Q: The target is an AbiEi antitoxin C-terminal domain-containing protein from Cellulomonas.

Target sequence: MSTRLDEFRAAAPPLPRTVTREDLGAAAWFGLLRDGVVRVVWGDVAVPADLSDTPEVRALALAPLVPARGVIGRGSAAWVHTGRYPPGRVEVLVRTGARRTDPHPARVAAEATLPHADVVRVGAHRATSVQRTGIDIARMLPAPQAVATLRALQDVGFEPGRALDRLAGFRGHRGVRQAYATLLDL

Starting nanobody, numbered sequentially like the target: EVQLLESGGGLVQPGGSLRLSCAASGRISSFAVMAWFRQAPGKERELVSEIYLLGIIYYADSVKGRFTISRDNSKNTLYLQMNSLKPEDTAVYYCNAVRLLDLELLDYWGQGTLVTVSS

In silico complex, binder last:
């Protein structure tokens, strides 16, 4: 009687989905990019060139800098959802009272109140929802950058009207007056 | 350029009432938020009340139930009805308005009107 191992072929396990310049070294990294075997998704992280550009792939590229309880937020979440305006550093939110992560030059961590409804799964990782991401962008970025990012978020389902309604719950918080003015102009 | 001009301040006894007005030189329907702030002598300016274009209203705890913010778009005027006035309401009251124009957040202030509540 053959076992379940007979059904497990050597090619059945999936190939690694990301490679990094650090793990490959410069020669292999450059060679794979030159030959079109991989493409860069973010920073020094690449994926097989034939892998579709999806929110899940973008989140996967940020994952090495996202701690287990971390939520991808702000501009990083906007890029994960939209594919536009890639962040310079990974922005990670942790719930208020959680231990902050150690500093890293490629990461910015902050505490936030994150109701369950504001956090979504993107593949195996967590990010702020499209709606919460838009609220955070409107509150925190200068108007030119905020408007550009919010229009990108609209293409993936951001609804400014719902965000305006929800800003009542943020009354008195920093950036609410700016967010309201920006969202009305969309 | 938009200008805001407050009026209606004055001297009033405790328990009295005043109505402040803020006349705008432009259409107030173009502002995302309008507000009243106040600054008592020796203190920082504080938010008293604000009204958002879509109708949401906020009051500071110290004035809730006594003050009413409103606006009249046809007269381009913001109002603050102040009832049951107390000596601690003594301050210069400022009108404020905020809008986004050409990707720039614009913040307008009036020059203020003095309210004095004393026996």
């Amino acid at each position: 009687m053959s076992t379940r191992l007979d059904e497990f072929r050597a090619a059945a396990p999936p190939l690694p989905r990301t490679v990094t310049r650090e793990d490959l070294g410069a020669a292999a990294w450059f060679g794979l990019l030159r030959d079109g075997v991989v493409r860069v998704v973010w920073g020094d992280v690449a994926v097989p060139a034939d892998l579709s550009d999806t929110p899940e792939v973008r989140a996967l590229a940020l994952a090495p800098l996202v701690p287990a309880r971390g939520v991808i937020g702000r501009g990083s979440a906007a890029w994960v959802h939209t594919g536009r305006y890639p962040p310079g550093r990974v922005e990670v939110l942790v719930r208020t009272g959680a231990r902050r992560t150690d500093p890293h030059p490629a990461r910015v961590a902050a505490e936030a109140t994150l109701p369950h409804a504001d956090v979504v799964r993107v593949g195996a990782h967590r990010a702020t929802s499209v709606q919460r991401t838009g609220i955070d962008i409107a509150r925190m970025l200068p108007a030119p950058q905020a408007v550009a990012t919010l229009r990108a978020l609209q293409d993936v389902g951001f609804e400014p009207g719902r965000a305006l309604d929800r800003l009542a719950g943020f009354r008195g918080h920093r950036g609410v007056r700016q967010a309201y003015a920006t969202l009305l102009d969309l | 350029e938009v200008q805001l001009l407050e009026s209606g301040g004055g001297l009033v006894q405790p328990g009295g009432s005043l109505r402040l007005s803020c006349a705008a030189s432009g259409r107030i329907s173009s502002f995302a938020v309008m507000a009243w702030f106040r600054q008592a002598p020796g203190k920082e300016r504080e938010l008293v009340s604000e009204i958002y274009l879509l109708g949401i209203i906020y009051y500071a705890d110290s004035v809730k139930g006594r003050f009413t913010i409103s606006r009249d778009n046809s007269k381009n005027t913001l109002y603050l009805q102040m009832n049951s006035l107390k000596p601690e309401d003594t301050a210069v009251y400022y009108c404020n308005a905020v809008r986004l124009l050409d990707l720039e957040l614009l913040d307008y202030w009036g020059q203020g009107t003095l309210v004095t509540v004393s026996s």

A: All structures and binding effects here are computed predictions, not experimental measurements.

Q: The binder's Leu100, in CDR3, rests against target Ala181 and Asp185. Would you expect Leu100Phe to help it engage the target?

A: No, it is predicted to hinder engagement severely, so the starting design remains the current lead. No reliable bound arrangement emerges. A rigid ring may fit this patch of helix less well than branched leucine.

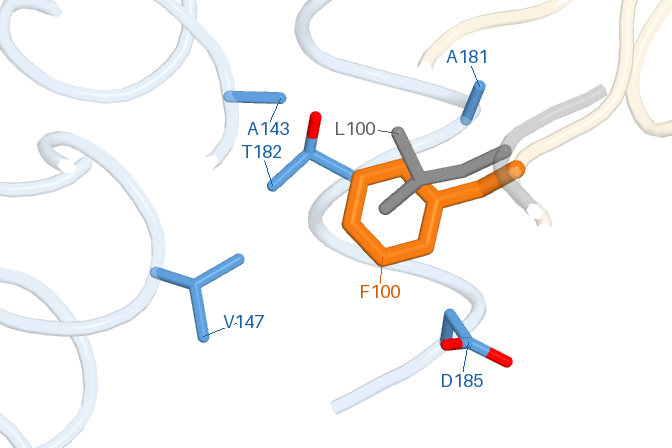
Leu100Phe, with the old side chain gray, the new one orange, and target residues, including Ala181, Thr182 and Asp185, blue. Only one of the repeated predictions is pictured each time, with dashes for its possible hydrogen bonds; only those that persist from model to model count as bonds in the text.

Q: Ala32, in CDR1, touches target Tyr180 and Ala181. What does Ala32Ser do to the strength of the complex?

A: It is expected to weaken it greatly, and the binder's placement becomes uncertain. Serine may bring a hydroxyl into a nonpolar contact without finding a hydrogen-bond partner.

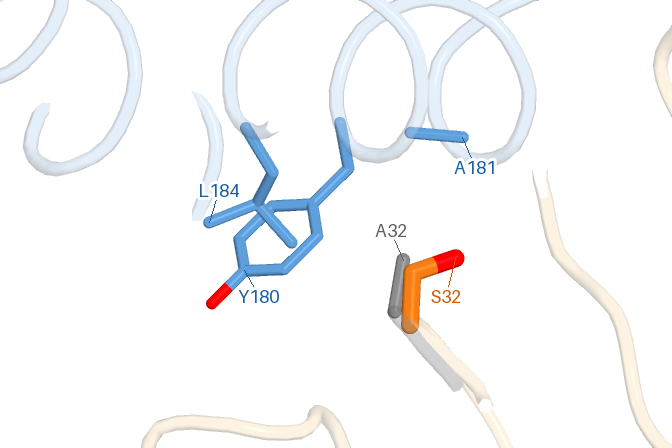
Ala32Ser beside target Tyr180, Ala181 and Leu184.

Q: At that same contact with target Tyr180 and Ala181, is the Ala32Trp variant going to bind worse?

A: Yes, far worse in the prediction, with no dependable pose. Tryptophan is probably too bulky. Together with serine, it suggests that this spot needs something both small and nonpolar.

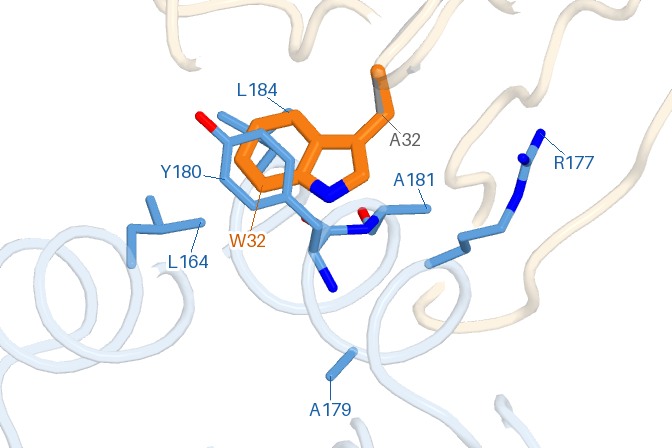
Ala32Trp laid onto the earlier design's pose, near target Arg177, Tyr180, Ala181 and Leu184.

Q: Ile57, in CDR2, only grazes target Arg171. Would Ile57Thr be considered an affinity-maturing change?

A: No, predicted affinity stays flat, and isoleucine is kept. Threonine grazes the same arginine, so its polarity probably matters little. The binder's Leu54 loses contact with target Leu184 at no evident cost.

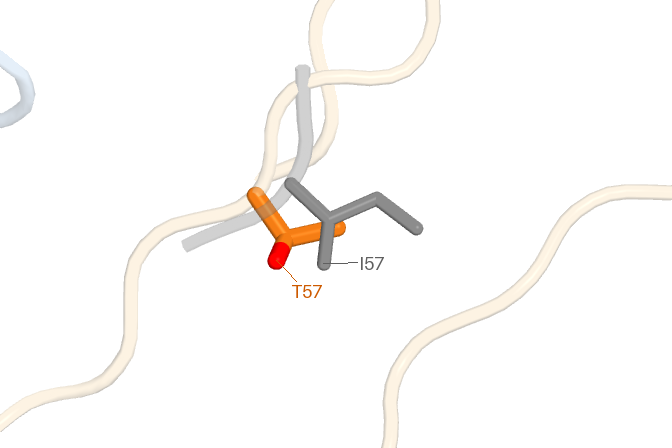
Ile57Thr, with no target residue close enough to be drawn.

Q: Tyr52, also in CDR2, lies against target Tyr180. Should Tyr52Leu help the binder engage?

A: No, modelled engagement suffers badly, and the binder has no clear position on the target. Leucine is hydrophobic, but it probably cannot replace the broad, flat surface that one aromatic ring offers another.

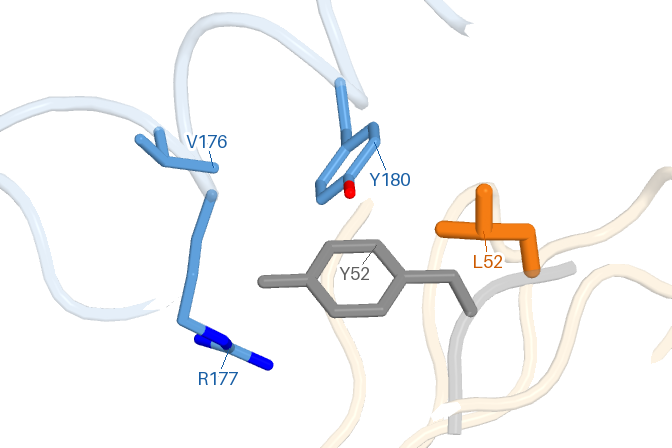
Tyr52Leu beside target Val176, Arg177 and Tyr180.

Q: Its neighbor Leu53 contacts target Leu184. How does Leu53Phe affect the strength of the complex?

A: Nothing notable is predicted, so leucine stays. Phenylalanine meets the same target leucine, which suggests that either hydrophobic side chain can supply this contact.

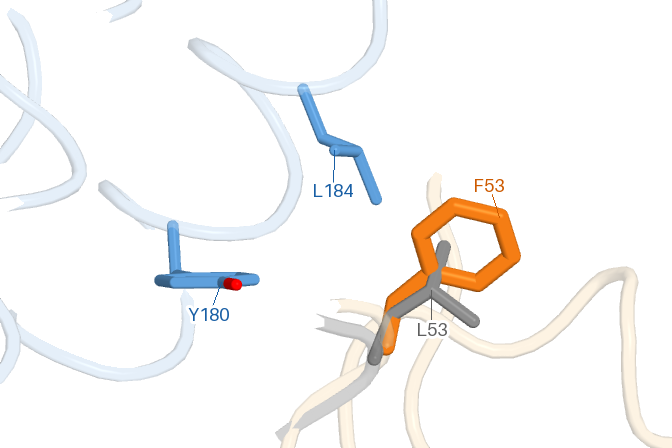
Leu53Phe beside target Tyr180 and Leu184.

Q: Glu50, in CDR2, forms a salt bridge with target Arg177. Is the Glu50Ala variant going to bind worse?

A: Yes, it is expected to bind much worse, and no trustworthy complex emerges. Alanine has neither the charge nor the reach to pair with arginine, so the salt bridge looks like an anchor.

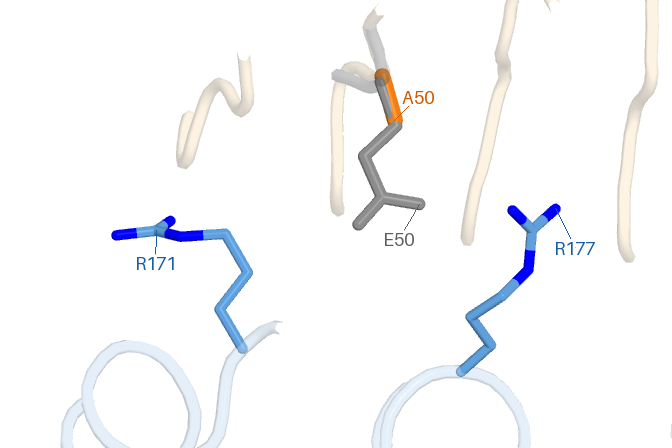
Glu50Ala laid onto the earlier design's pose, with target Arg171 and Arg177.

Q: Asp102, in CDR3, makes no consistent contact with the target. Would Asp102Ser mature affinity?

A: No, computed affinity is about the same, and the starting design is still the current lead. Serine finds no lasting partner either, which probably explains why the charge is dispensable.

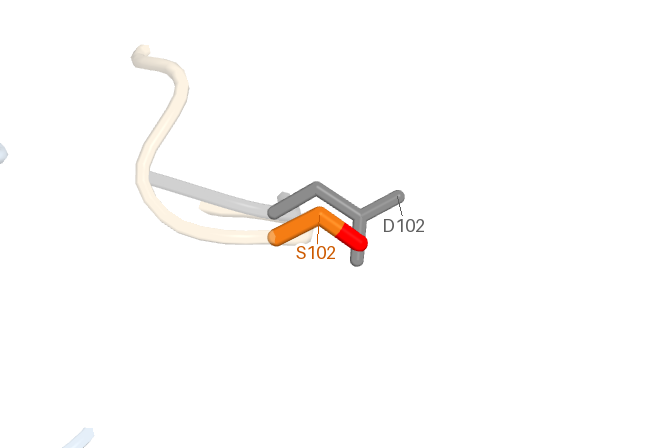
Asp102Ser, with no target residue near enough to show.

Q: Tyr58, in CDR2, leans on target Arg171, a loop residue. Would you expect Tyr58Asp to help engagement?

A: No, predicted engagement seems unaffected, and the substitution is not kept. Aspartate maintains the contact and adds a salt bridge to that arginine. The attraction may be offset by losing the ring and by stripping water from the charges.

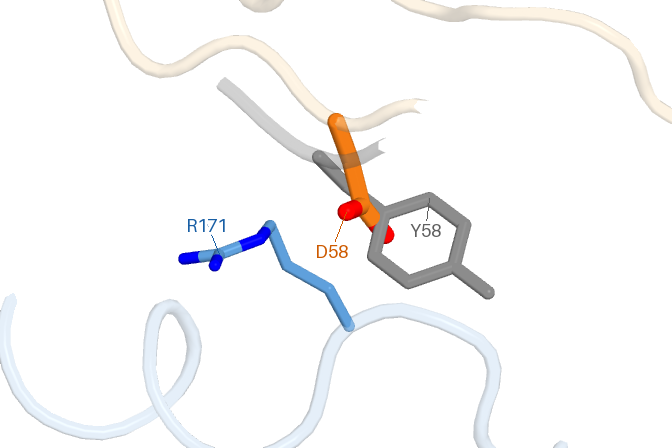
Tyr58Asp beside target Arg171.

Q: Starting again from tyrosine against target Arg171, what does Tyr58Phe do to the strength of the complex?

A: It is predicted to strengthen it, and this variant becomes the current lead. Phenylalanine lies against the same arginine, a group well suited to aromatic faces. Only the hydroxyl is gone, and the contacts do not explain the gain.

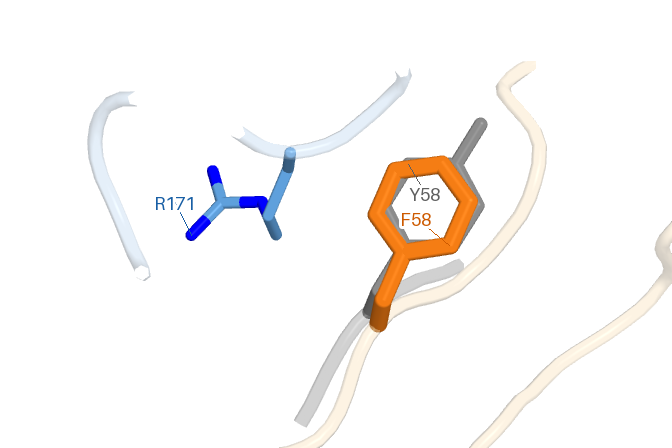
Tyr58Phe beside target Arg171.

Q: Val98, in CDR3, just brushes target Arg177 and Ala181. Is the Val98Phe variant going to bind worse?

A: No, it is expected to bind better, so Phe98 joins Phe58 in the current lead. The ring settles against target Arg177, Gln178 and Ala181, apparently filling space that valine leaves open. Target Arg177 also gains a contact with the binder's Val33 and a salt bridge with its Asp107, so some of the benefit may be indirect.

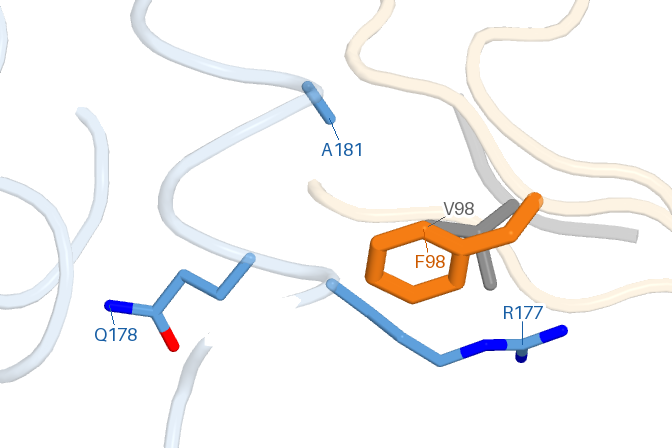
Val98Phe beside target Arg177, Gln178 and Ala181.

Q: In the current lead, CDR3's Leu105 touches target Ala143 and Gln178. Would Leu105Phe count as affinity-maturing?

A: Yes, predicted affinity improves, and Phe105 is carried forward too. It keeps both contacts and reaches target Ala181, while the binder's Leu100 picks up target Thr182. The small target alanines probably leave room for a broader hydrophobic side chain.

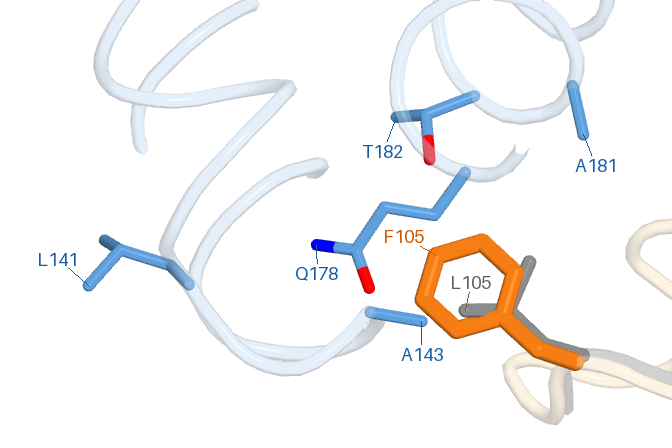
Leu105Phe among target residues including Ala143, Gln178 and Ala181.

Q: The binder's Phe58 still lies against target Arg171. Would restoring the hydroxyl with Phe58Tyr help engagement?

A: No, modelled engagement is about the same, so Phe58 stays. Tyrosine makes the same contact. Since the reversal has no clear cost, phenylalanine's earlier advantage may depend on the surrounding sequence, and it is weak evidence against a hydroxyl here.

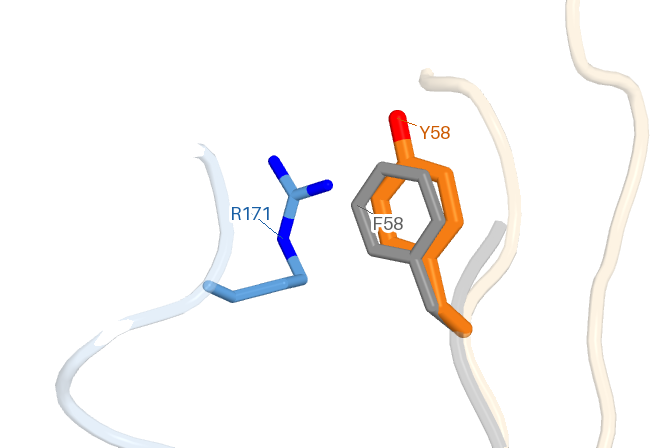
Phe58Tyr beside target Arg171.

Q: The binder's Phe105 contacts target Ala143, Gln178 and Ala181. What does Phe105Gln do to the strength of the complex?

A: It is predicted to weaken it sharply, so phenylalanine remains. Glutamine touches and hydrogen-bonds to target Gln178 but loses both alanines. The binder's Leu100 trades target Asp185 for Ala143, and its Leu103 loses target Val147. The hydrogen bond apparently cannot make up for the disrupted packing along CDR3.

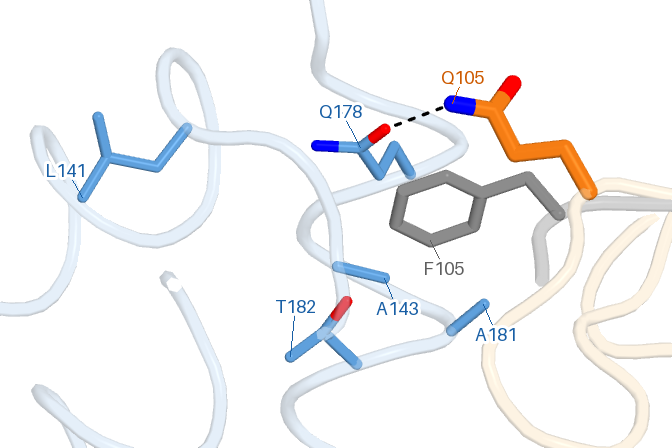
Phe105Gln among target residues including Ala143, Gln178 and Ala181.

Q: Next door in CDR3, Glu104 scarcely reaches target Ala143. Is the Glu104Lys variant going to bind worse?

A: No, about equally in the prediction, and glutamate is retained. Lysine makes the same glancing contact. Tolerance of a charge reversal suggests that this side chain mostly faces solvent.

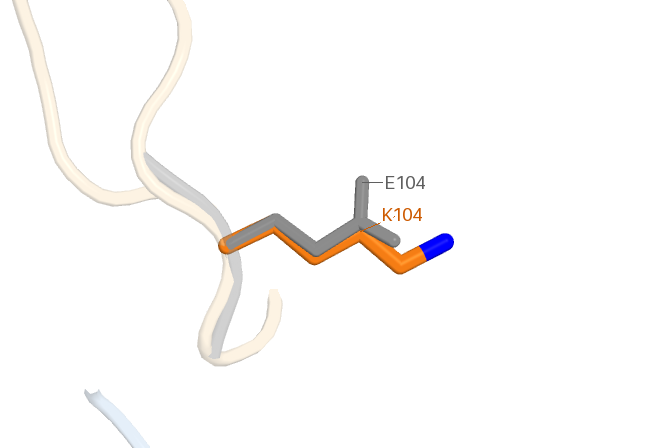
Glu104Lys, with no target residue close enough to appear.

Q: Asn96, in CDR3, hydrogen-bonds to target Arg177. Would Asn96Ile be an affinity-maturing change?

A: No, it is expected to erode affinity heavily, and it is dropped. The binder can no longer be placed reliably. Isoleucine's side chain cannot accept a hydrogen bond, so it probably leaves the arginine's charged end against a nonpolar surface.

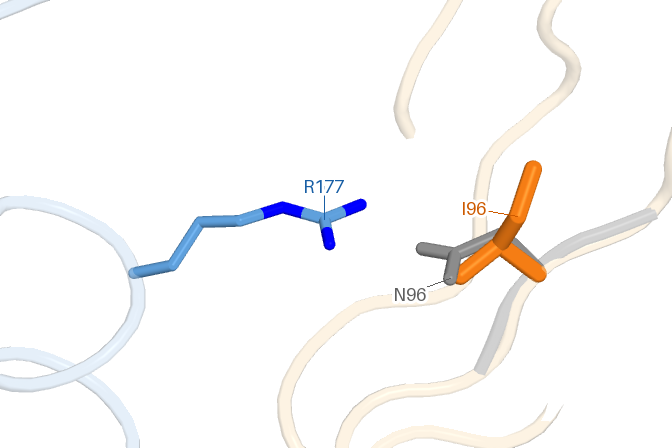
Asn96Ile laid onto the earlier design's pose, with target Arg177.

Q: Val33, in CDR1, sits against target Arg177. Would you expect Val33Ile to help the binder engage?

A: No, computed engagement hardly changes, so valine stays. Isoleucine keeps that contact and reaches target Tyr180, which the binder's Ala32 now touches too. The added contacts bring no clear benefit, and they do not reveal why.

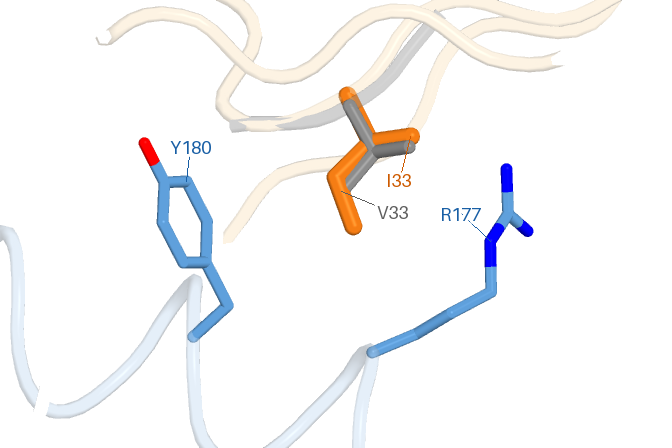
Val33Ile beside target Arg177 and Tyr180.

Q: Ile56, in CDR2, rests on target Ala168. What does Ile56Pro do to the strength of the complex?

A: Nothing notable is predicted, and the current lead stands. Proline gives up that contact and only skims target Tyr180. This suggests that the alanine contact contributes little and that the loop tolerates a constrained backbone here.

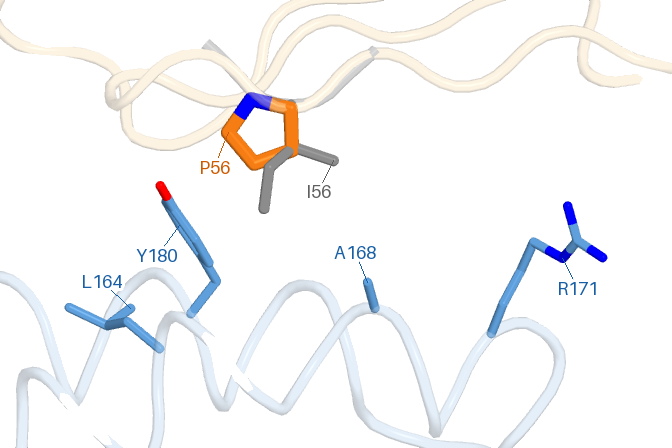
Ile56Pro with target Leu164, Ala168, Arg171 and Tyr180.

Q: Which design comes out best overall?

A: The one combining Tyr58Phe, Val98Phe and Leu105Phe. It is predicted to bind far better than the starting nanobody, with a confidently modelled interface.

Final sequence: EVQLLESGGGLVQPGGSLRLSCAASGRISSFAVMAWFRQAPGKERELVSEIYLLGIIFYADSVKGRFTISRDNSKNTLYLQMNSLKPEDTAVYYCNAFRLLDLEFLDYWGQGTLVTVSS

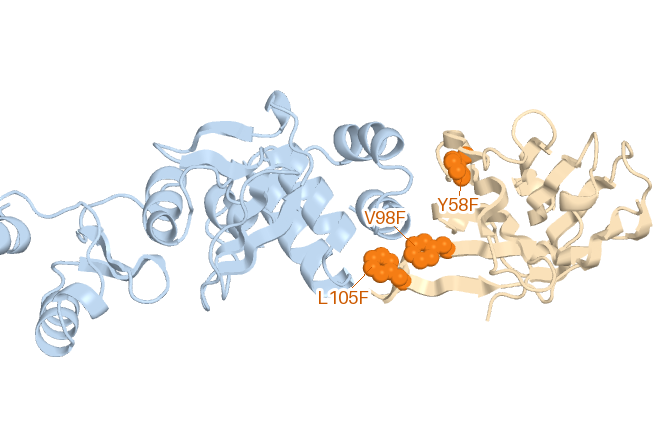
The whole final complex, with the target pale blue, the binder pale orange, and the side chains that differ from the start as orange spheres.

Q: What does this target want from a binder?

A: The predictions favor a grip on the target's helical stretch from Arg177 to Asp185. Target Arg177 calls for acidic and polar partners: salt bridges from the binder's Glu50 and Asp107, and a hydrogen bond from Asn96. Around target Tyr180 and Ala181, they favor the binder's aromatic Tyr52 and small, nonpolar Ala32, with Leu54 adding a backbone hydrogen bond.

In CDR3, phenylalanines at 98 and 105 are favored against target Gln178 and Ala181, while leucine suits position 100. At binder position 58, facing target Arg171, phenylalanine is a reasonable choice, though tyrosine does about as well in the final background.

The predictions argue against removing the polar groups at binder positions 50 and 96, replacing the ring at 52 with leucine, adding bulk or polarity at 32, putting phenylalanine at 100, or trading the packing at 105 for a hydrogen bond. Positions 33, 53, 56, 57, 102 and 104 tolerate the substitutions tried, with no predicted gain.